# Nanobody Recognition of a Haloarchaeal SWIM-Type Domain

The binder in these notes covers a surface patch in which charged and greasy residues lie side by side. The target is a SWIM-type domain-containing protein from Halobacteria; SWIM domains are typically small zinc-binding modules. Three stretches of it matter here. Glu27, Ala28 and Leu31 lie on one strand, with Pro29 in a loop. Thr43 and Asp45 lie on another strand, followed by Arg47 and Glu48 in a loop. Val50 and Cys51 form a third strand, leading through Ser52 to a helix carrying Tyr56 and Arg57.

Target sequence: MSSESIQPDVEPRTVRAATEHMTVIEEAPALFSVTTQSGSEYTVDLREGVCSCHDYRNREPEGGCKHLRRTRMEVGQVDVETLTAELERTASELEMSAEQLEQKAQNFNEEASSLEAAIDRLQEVAR

The binder is a nanobody, a single antibody domain that reaches its target mainly through three loops, CDR1, CDR2 and CDR3. Residues are numbered sequentially along each chain, not by an antibody scheme.

Starting binder sequence: DVQLQASGGGSVQAGGSLRLSCVASQNPLNIKVVGWYRQVPGSQRERVALILNEYIYYAGSVEGRFTISRDNAKNSIYLQMNNLKPEDSAVYYCRAVASEEYWGQGTQVTVSS

Predicted starting complex, target first:
Amino acid sequence: MSSESIQPDVEPRTVRAATEHMTVIEEAPALFSVTTQSGSEYTVDLREGVCSCHDYRNREPEGGCKHLRRTRMEVGQVDVETLTAELERTASELEMSAEQLEQKAQNFNEEASSLEAAIDRLQEVAR
Amino acid sequence: DVQLQASGGGSVQAGGSLRLSCVASQNPLNIKVVGWYRQVPGSQRERVALILNEYIYYAGSVEGRFTISRDNAKNSIYLQMNNLKPEDSAVYYCRAVASEEYWGQGTQVTVSS
């Protein structure tokens, strides 16, 4: 079986497609203009699954660049229930990771304080 | 009422070359996409080559062998096909997208070994 996965990961392009500000306008049948927050404009041919952006031109990522993925979301070609579940799972994983990092940061601070106290004791002995 | 007229198909031996042409009956303004597609009976039509704005995309099976081009002065789209293989045999269709989508009627390419 070639599709084994120990932990499912969300494709980063799907997350960016769902969360980034993009304006998608159909300019001709299956042909869309995608304008990003920076003002960059890209053309998506949804029939052919291609985009004029740098990511698509140079990498041709499986499942498309973020502009292709966003355009599919806008026109209803995405299973919303499946996408929503995937994003909720990702949000939960990020929340758990944030909690773990906070605990690590607290542990480092405690360790540094112990070293500072040890240095103080050593300096007093040397007096 | 723009119509695309495809031509240049024919029979050729493997390793040979053909040049397909597609001429628009009128000069549609603001053509954003031009492309060539092919279809074998019983299969879905597949993309062969596409010009999106100024960027060119090829199917992996034809990259390095086929060249798409356009001549806006002649309202024409071309597909130069070199080193043809039997699996390239199909009906080839041209496509142009402006305010509307236009398709050619197809031209048969037959490659024999």

In the starting model, CDR2 crossed the middle of the patch: Leu50 and Leu52 met Val50 and its neighbours, while Tyr55 and Tyr57 reached the helix. Lys32 in CDR1 paired with Glu27 of the target, and in CDR3 Arg95 and Glu101 paired with the target's Asp45 and Arg47. All structures here are computed, and every effect on binding is likewise a calculation, judged from how a structure prediction model rated the interface; nothing was measured. Each variant is compared with the reference, the best design so far.

Variant 1. The mutation was leucine 50 to phenylalanine, in CDR2. Leu50 lay against the target's Val50, one greasy side chain on another. With phenylalanine in place, the target was predicted to be engaged worse than by the reference, which was kept. The new ring was not placed reliably, so the contacts do not explain the result. Phenylalanine is as greasy as leucine but bulkier, and size may have been the difficulty.

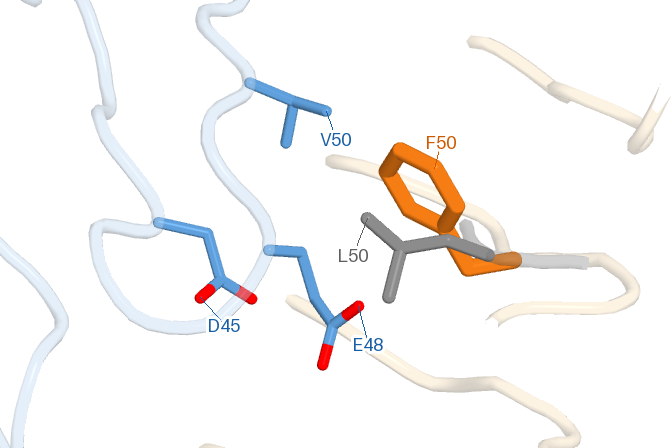
Leucine 50 to phenylalanine, near Asp45, Glu48 and Val50 of the target, with the old side chain in gray, the new one in orange and target residues in blue. Only one of the repeated predictions is pictured each time, with dashes for its possible hydrogen bonds; the text counts only contacts that most of the models share.

Variant 2. The mutation was valine 33 to tyrosine, in CDR1. Val33 is a small side chain that rested on the target's Leu31. The change seemed, by prediction, unfavorable to binding, and the reference stood. The tyrosine had no dependable position in the model. One plausible reading is that a large ring with a polar hydroxyl suits this spot less well than a compact, greasy valine.

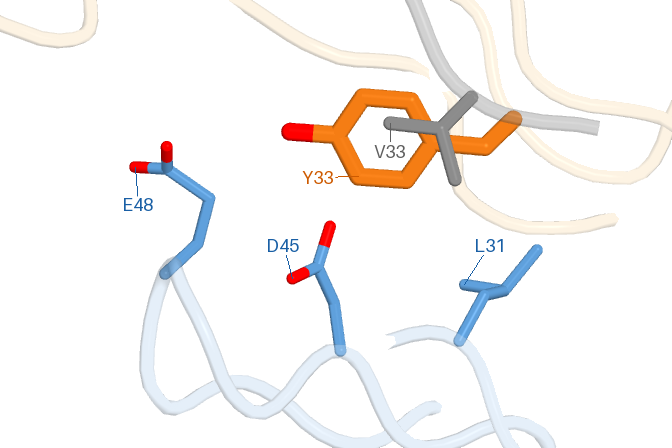
Valine 33 to tyrosine, near Leu31, Asp45 and Glu48 of the target.

Variant 3. Two mutations came together: leucine 50 to phenylalanine again, and arginine 95 to asparagine in CDR3. Arg95 formed a salt bridge with the target's Asp45, although it also sat near the like-charged Arg47. Relative to the reference, the pair was predicted to disfavor complex formation, so the reference did not change. Neither new side chain was modelled with confidence. Asparagine has no charge to offer Asp45, which may have added to the cost, but the phenylalanine had already fared worse alone, so the share due to position 95 is unknown.

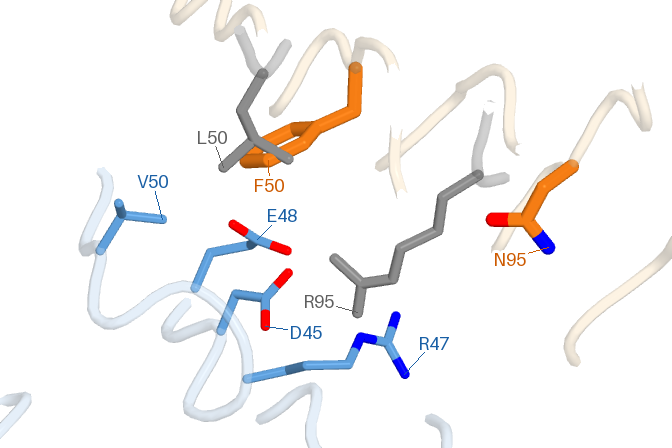
Leucine 50 to phenylalanine and arginine 95 to asparagine, near Asp45, Arg47, Glu48 and Val50 of the target.

Variant 4. Three mutations were combined: lysine 32 to glycine, arginine 95 to phenylalanine and serine 99 to alanine. Lys32 paired with the target's Glu27 and lay along Leu31, Arg95 held Asp45, and Ser99 only grazed Ala28 and Pro29. The variant was predicted to be probably looser than the reference, which was retained. None of the three replacements had a trustworthy placement. Two positive charges facing acidic target residues were removed at once, a likely reason for the loss, though the mutations cannot be told apart.

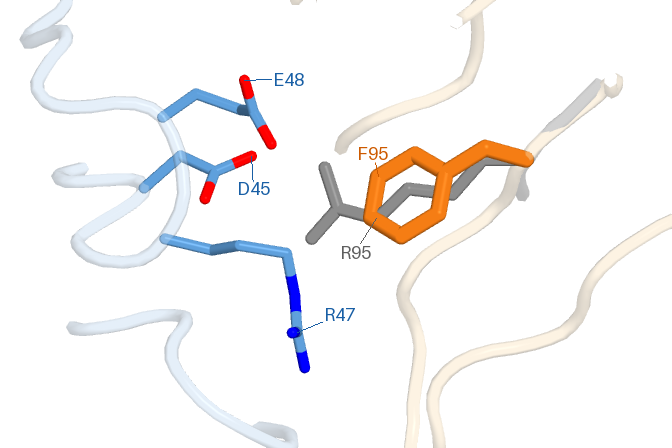
Arginine 95 to phenylalanine, with the variant laid onto the earlier design's pose, near Asp45, Arg47 and Glu48 of the target.

Variant 5. The mutation was asparagine 53 to valine, in CDR2. Asn53 made a hydrogen bond to the target's Thr43. What this change did to binding, by prediction, was strengthen it, and the variant became the new reference. Val53 now rested against Thr43, and the binder's own Arg47, a framework residue, gained a hydrogen bond to the backbone of the target's Glu48. Perhaps greasy contact with the methyl group of Thr43 was worth more here than the single polar bond.

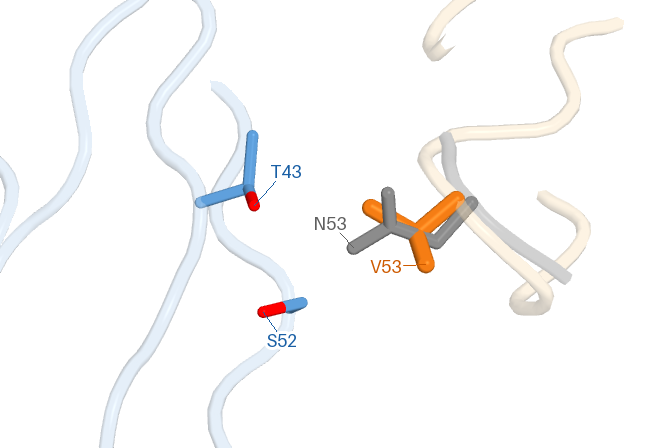
Asparagine 53 to valine, near Thr43 and Ser52 of the target.

Variant 6. Three mutations were made: leucine 52 to glutamate, arginine 95 to tyrosine and serine 99 to leucine. Leu52 was nestled among Thr43, Val50, Cys51 and Ser52 of the target; Arg95 now bridged both Asp45 and Glu48; Ser99 still made only slight contact with Ala28 and Pro29. With all three in place, the target was predicted to be engaged far worse than by the reference, which was kept. The new side chains could not be positioned reliably. Putting a charge into a largely greasy contact and removing another that faced two acids could both have hurt, but the trial does not divide the blame.

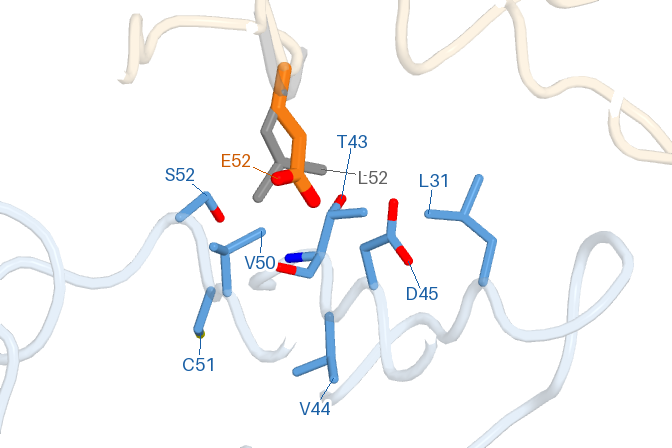
Leucine 52 to glutamate, with the variant laid onto the earlier design's pose, near Leu31, Thr43, Val44, Asp45, Val50, Cys51 and Ser52 of the target.

Variant 7. The mutation was tyrosine 55 to tryptophan, in CDR2. Tyr55 lay over the target's Ser52 and Arg57. By prediction, the swap seemed inconsequential for binding, and the reference stayed as it was. Trp55 touched the same two residues. Both side chains are large and aromatic, so a flat ring beside Arg57 may be what counts, with either one supplying it.

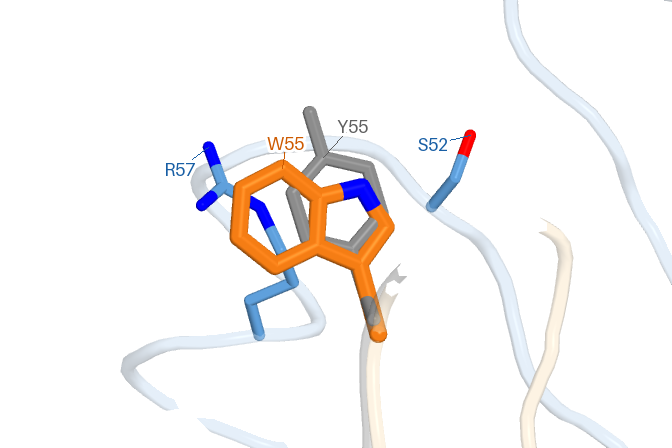
Tyrosine 55 to tryptophan, near Ser52 and Arg57 of the target.

Variant 8. The mutation was tyrosine 57 to phenylalanine, which removes only a hydroxyl group. Tyr57 hydrogen-bonded to the backbone of the target's Cys51 and lay against Tyr56. Relative to the reference, the change was predicted to favor complex formation, and the variant became the new reference. Phe57 gave up the hydrogen bond but rested on both Tyr56 and Arg57. The bond was probably worth little here, and a purely greasy ring may suit the site better.

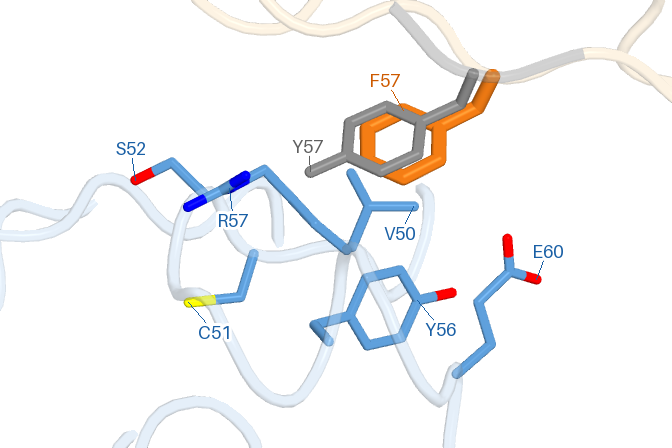
Tyrosine 57 to phenylalanine, near Val50, Cys51, Ser52, Tyr56, Arg57 and Glu60 of the target.

Variant 9. Three mutations were combined: leucine 50 to proline, tyrosine 55 to glutamate and glutamate 101 to serine. Leu50 now touched Glu48 as well as Val50, Tyr55 covered Ser52 and Arg57, and Glu101 formed a salt bridge with the target's Arg47. The variant was predicted to be probably much looser than the reference, which was retained. The model gave no reliable placement for any of the replacements. An anchor was altered at each of three positions, including the loss of the charge that met Arg47, so a large penalty is unsurprising, but it cannot be assigned to one mutation.

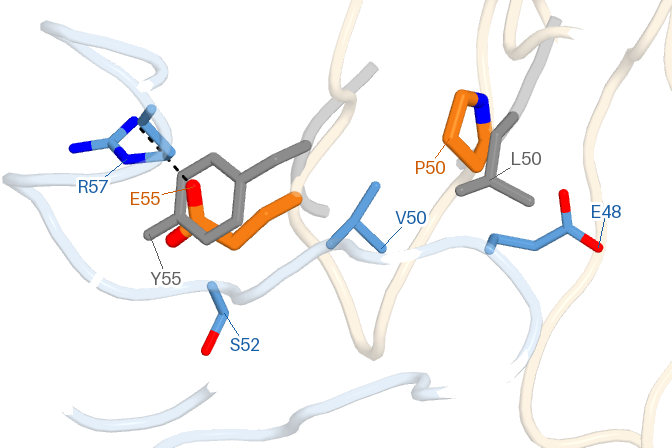
Tyrosine 55 to glutamate and leucine 50 to proline, near Glu48, Val50, Ser52 and Arg57 of the target.

Variant 10. The mutation was glutamate 100 to arginine, in CDR3. Glu100 made only marginal contact with Ala28 and Pro29. What this charge reversal did to binding, by prediction, was leave it as it was, and the reference did not change. Arg100 brushed Pro29 alone, while the binder's Val97 lost its contact with Leu31. A side chain at the rim of the interface has little to gain or lose, which may be why even a reversed charge passed unnoticed.

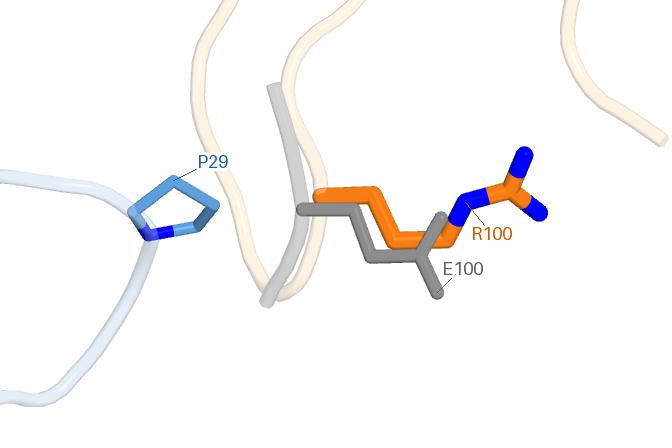
Glutamate 100 to arginine, near Pro29 of the target.

Variant 11. The mutation was leucine 50 to valine, a slightly shorter greasy side chain. Leu50 rested on Glu48 and Val50. With valine in place, the target was predicted to be engaged worse than by the reference, which was kept. Val50 of the binder had no lasting contact with the target. Around it, the binder's Tyr37 and Arg47 lost their bonds to Glu48, although Arg95 came to lie along the target's Arg47. Valine was probably too short to fill the space that leucine had occupied.

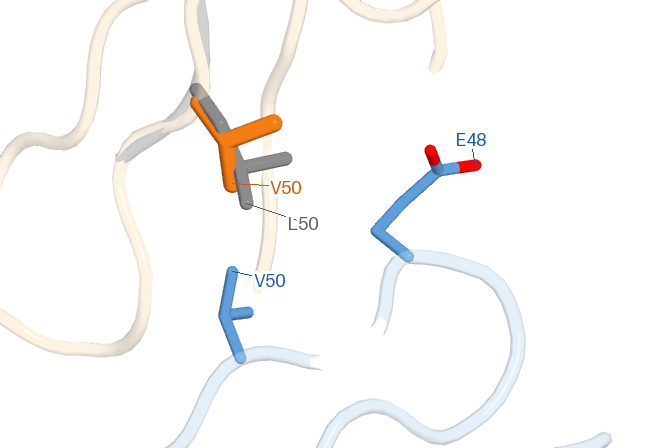
Leucine 50 to valine, near Glu48 and Val50 of the target.

Variant 12. Two mutations were paired: leucine 50 to histidine and arginine 95 to aspartate. Leu50 touched Glu48 and Val50, and Arg95 bridged Asp45 and Glu48 despite its closeness to Arg47. Together they seemed, by prediction, unfavorable to binding, and the reference stood. His50 kept both of leucine's contacts, and Asp95 formed a new salt bridge with the target's Arg47, but the binder's Arg47 lost its hydrogen bond to the backbone of Glu48. The new bridge may not have made up for placing a negative charge near two acids, though the histidine may share the blame.

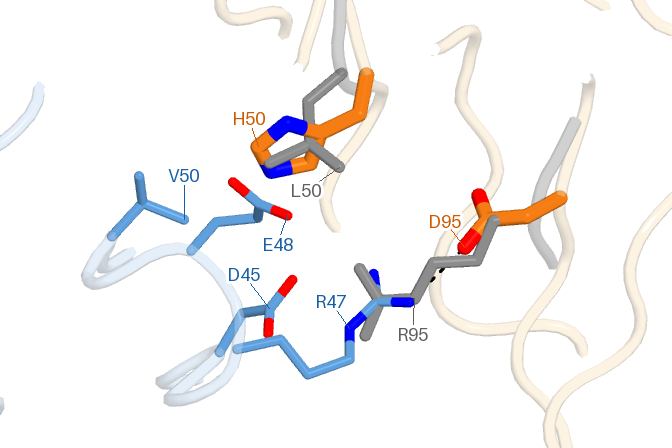
Leucine 50 to histidine and arginine 95 to aspartate, near Asp45, Arg47, Glu48 and Val50 of the target.

Variant 13. Two mutations were combined: isoleucine 56 to proline, in CDR2, and glutamate 100 to arginine once more. Ile56 had no steady contact with the target, and Glu100 only skimmed Ala28 and Pro29. Relative to the reference, the pair was predicted to favor complex formation, and it became the new reference. Pro56 still did not touch the target, and Arg100 merely brushed Pro29. The arginine had made no difference alone, so the proline, or the combination, probably matters. Proline stiffens a backbone and may have steadied the loop, but the contacts do not show this.

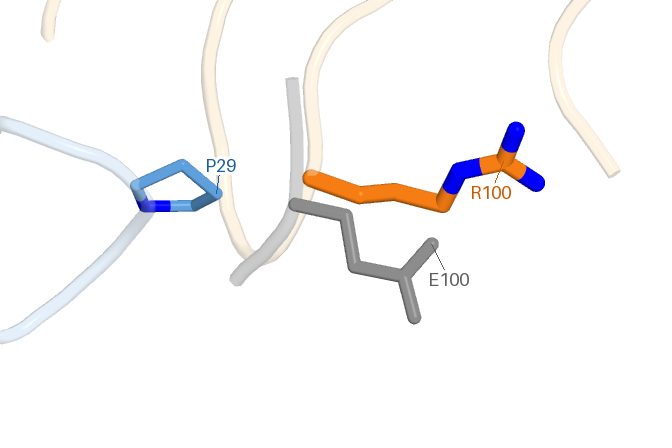
Glutamate 100 to arginine, near Pro29 of the target.

Variant 14. Two CDR1 mutations were made: leucine 29 to serine and valine 34 to leucine. Neither old residue had a steady contact with the target. The variant was predicted to be probably indistinguishable from the reference, which was retained. The new side chains made no steady contact either, which fits the lack of effect.

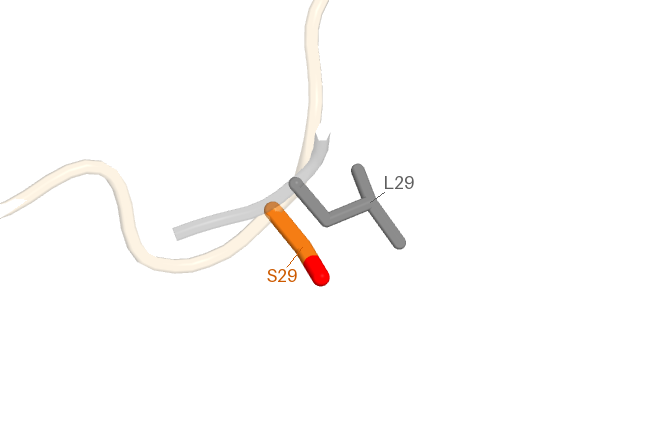
Leucine 29 to serine, with no target residue close enough to be drawn.

Variant 15. Valine 34 to leucine was tried alone. Val34 did not reach the target. What the mutation did to binding, by prediction, was leave it unchanged, and so too the reference. Leu34 stayed clear of the target as well; exchanging one greasy side chain for another of similar size away from the contact surface would be expected to matter little.

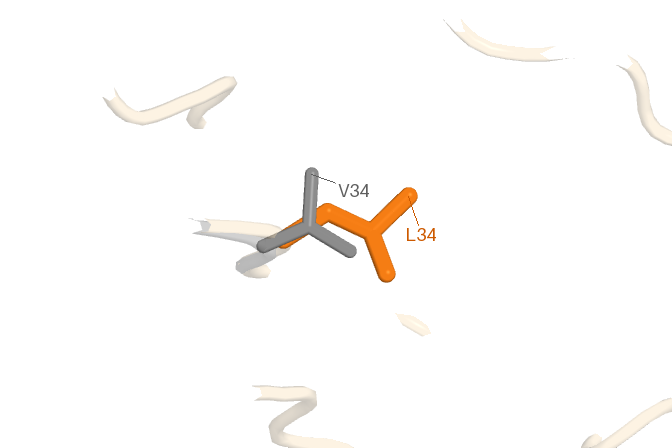
Valine 34 to leucine, with no target residue close enough to be drawn.

Variant 16. Three CDR1 mutations came together: leucine 29 to serine, asparagine 30 to serine and valine 34 to leucine. None of the old residues held a steady contact with the target. With all three in place, the target was predicted to be engaged better than by the reference, and the variant replaced it. The new residues made no steady contact, and Lys32 even lost its contact with Leu31. The other two mutations had changed nothing as a pair, so serine 30 seems to tip the balance, at least in their company. The contacts do not say why.

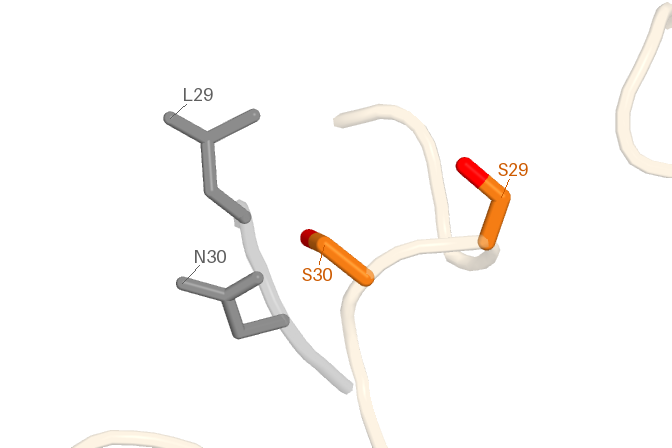
Asparagine 30 to serine and leucine 29 to serine, with no target residue close enough to be drawn.

The last variant is therefore the best design overall. It is predicted to bind far better than the starting binder, though its modelled interface carries only moderate confidence.

Final binder sequence: DVQLQASGGGSVQAGGSLRLSCVASQNPSSIKVLGWYRQVPGSQRERVALILVEYPFYAGSVEGRFTISRDNAKNSIYLQMNNLKPEDSAVYYCRAVASREYWGQGTQVTVSS

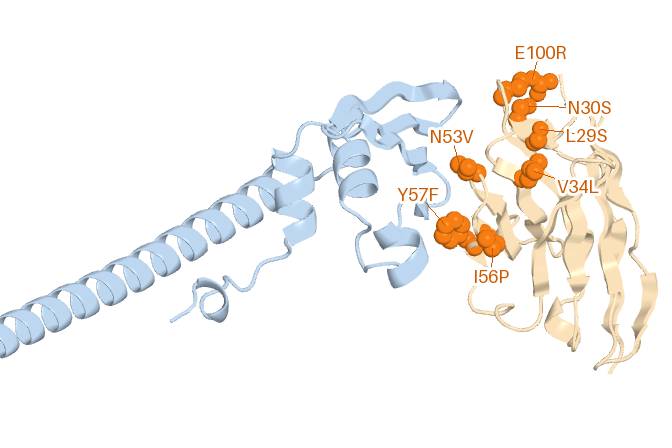
The whole final complex, with the target in pale blue, the binder in pale orange and the side chains that differ from the start as orange spheres.

What does this target want from a binder? The predictions favor a greasy CDR2 center flanked by well-matched charges. Position 50 should stay leucine: phenylalanine and valine each fared worse alone, and histidine and proline did so in company. Leucine also suits position 52, where glutamate was part of a very poor combination. Valine is favored at 53, against Thr43, and phenylalanine at 57, against Tyr56 and Arg57. Position 55 wants a large aromatic, either tyrosine or tryptophan. In CDR1, position 33 favors small, greasy valine over tyrosine.

Among the charges, Lys32 faces Glu27, Arg95 faces the acidic Asp45 and Glu48, and Glu101 faces Arg47. Every variant that replaced one of them was predicted to be worse, but always alongside other mutations, so keeping them is prudent rather than proven. Away from the main contacts, position 100 tolerates a reversed charge, and proline 56 and serine 30 appear helpful for reasons the contacts leave open. The main things to avoid are resizing leucine 50, putting a charge into the greasy center, and removing several anchors at once.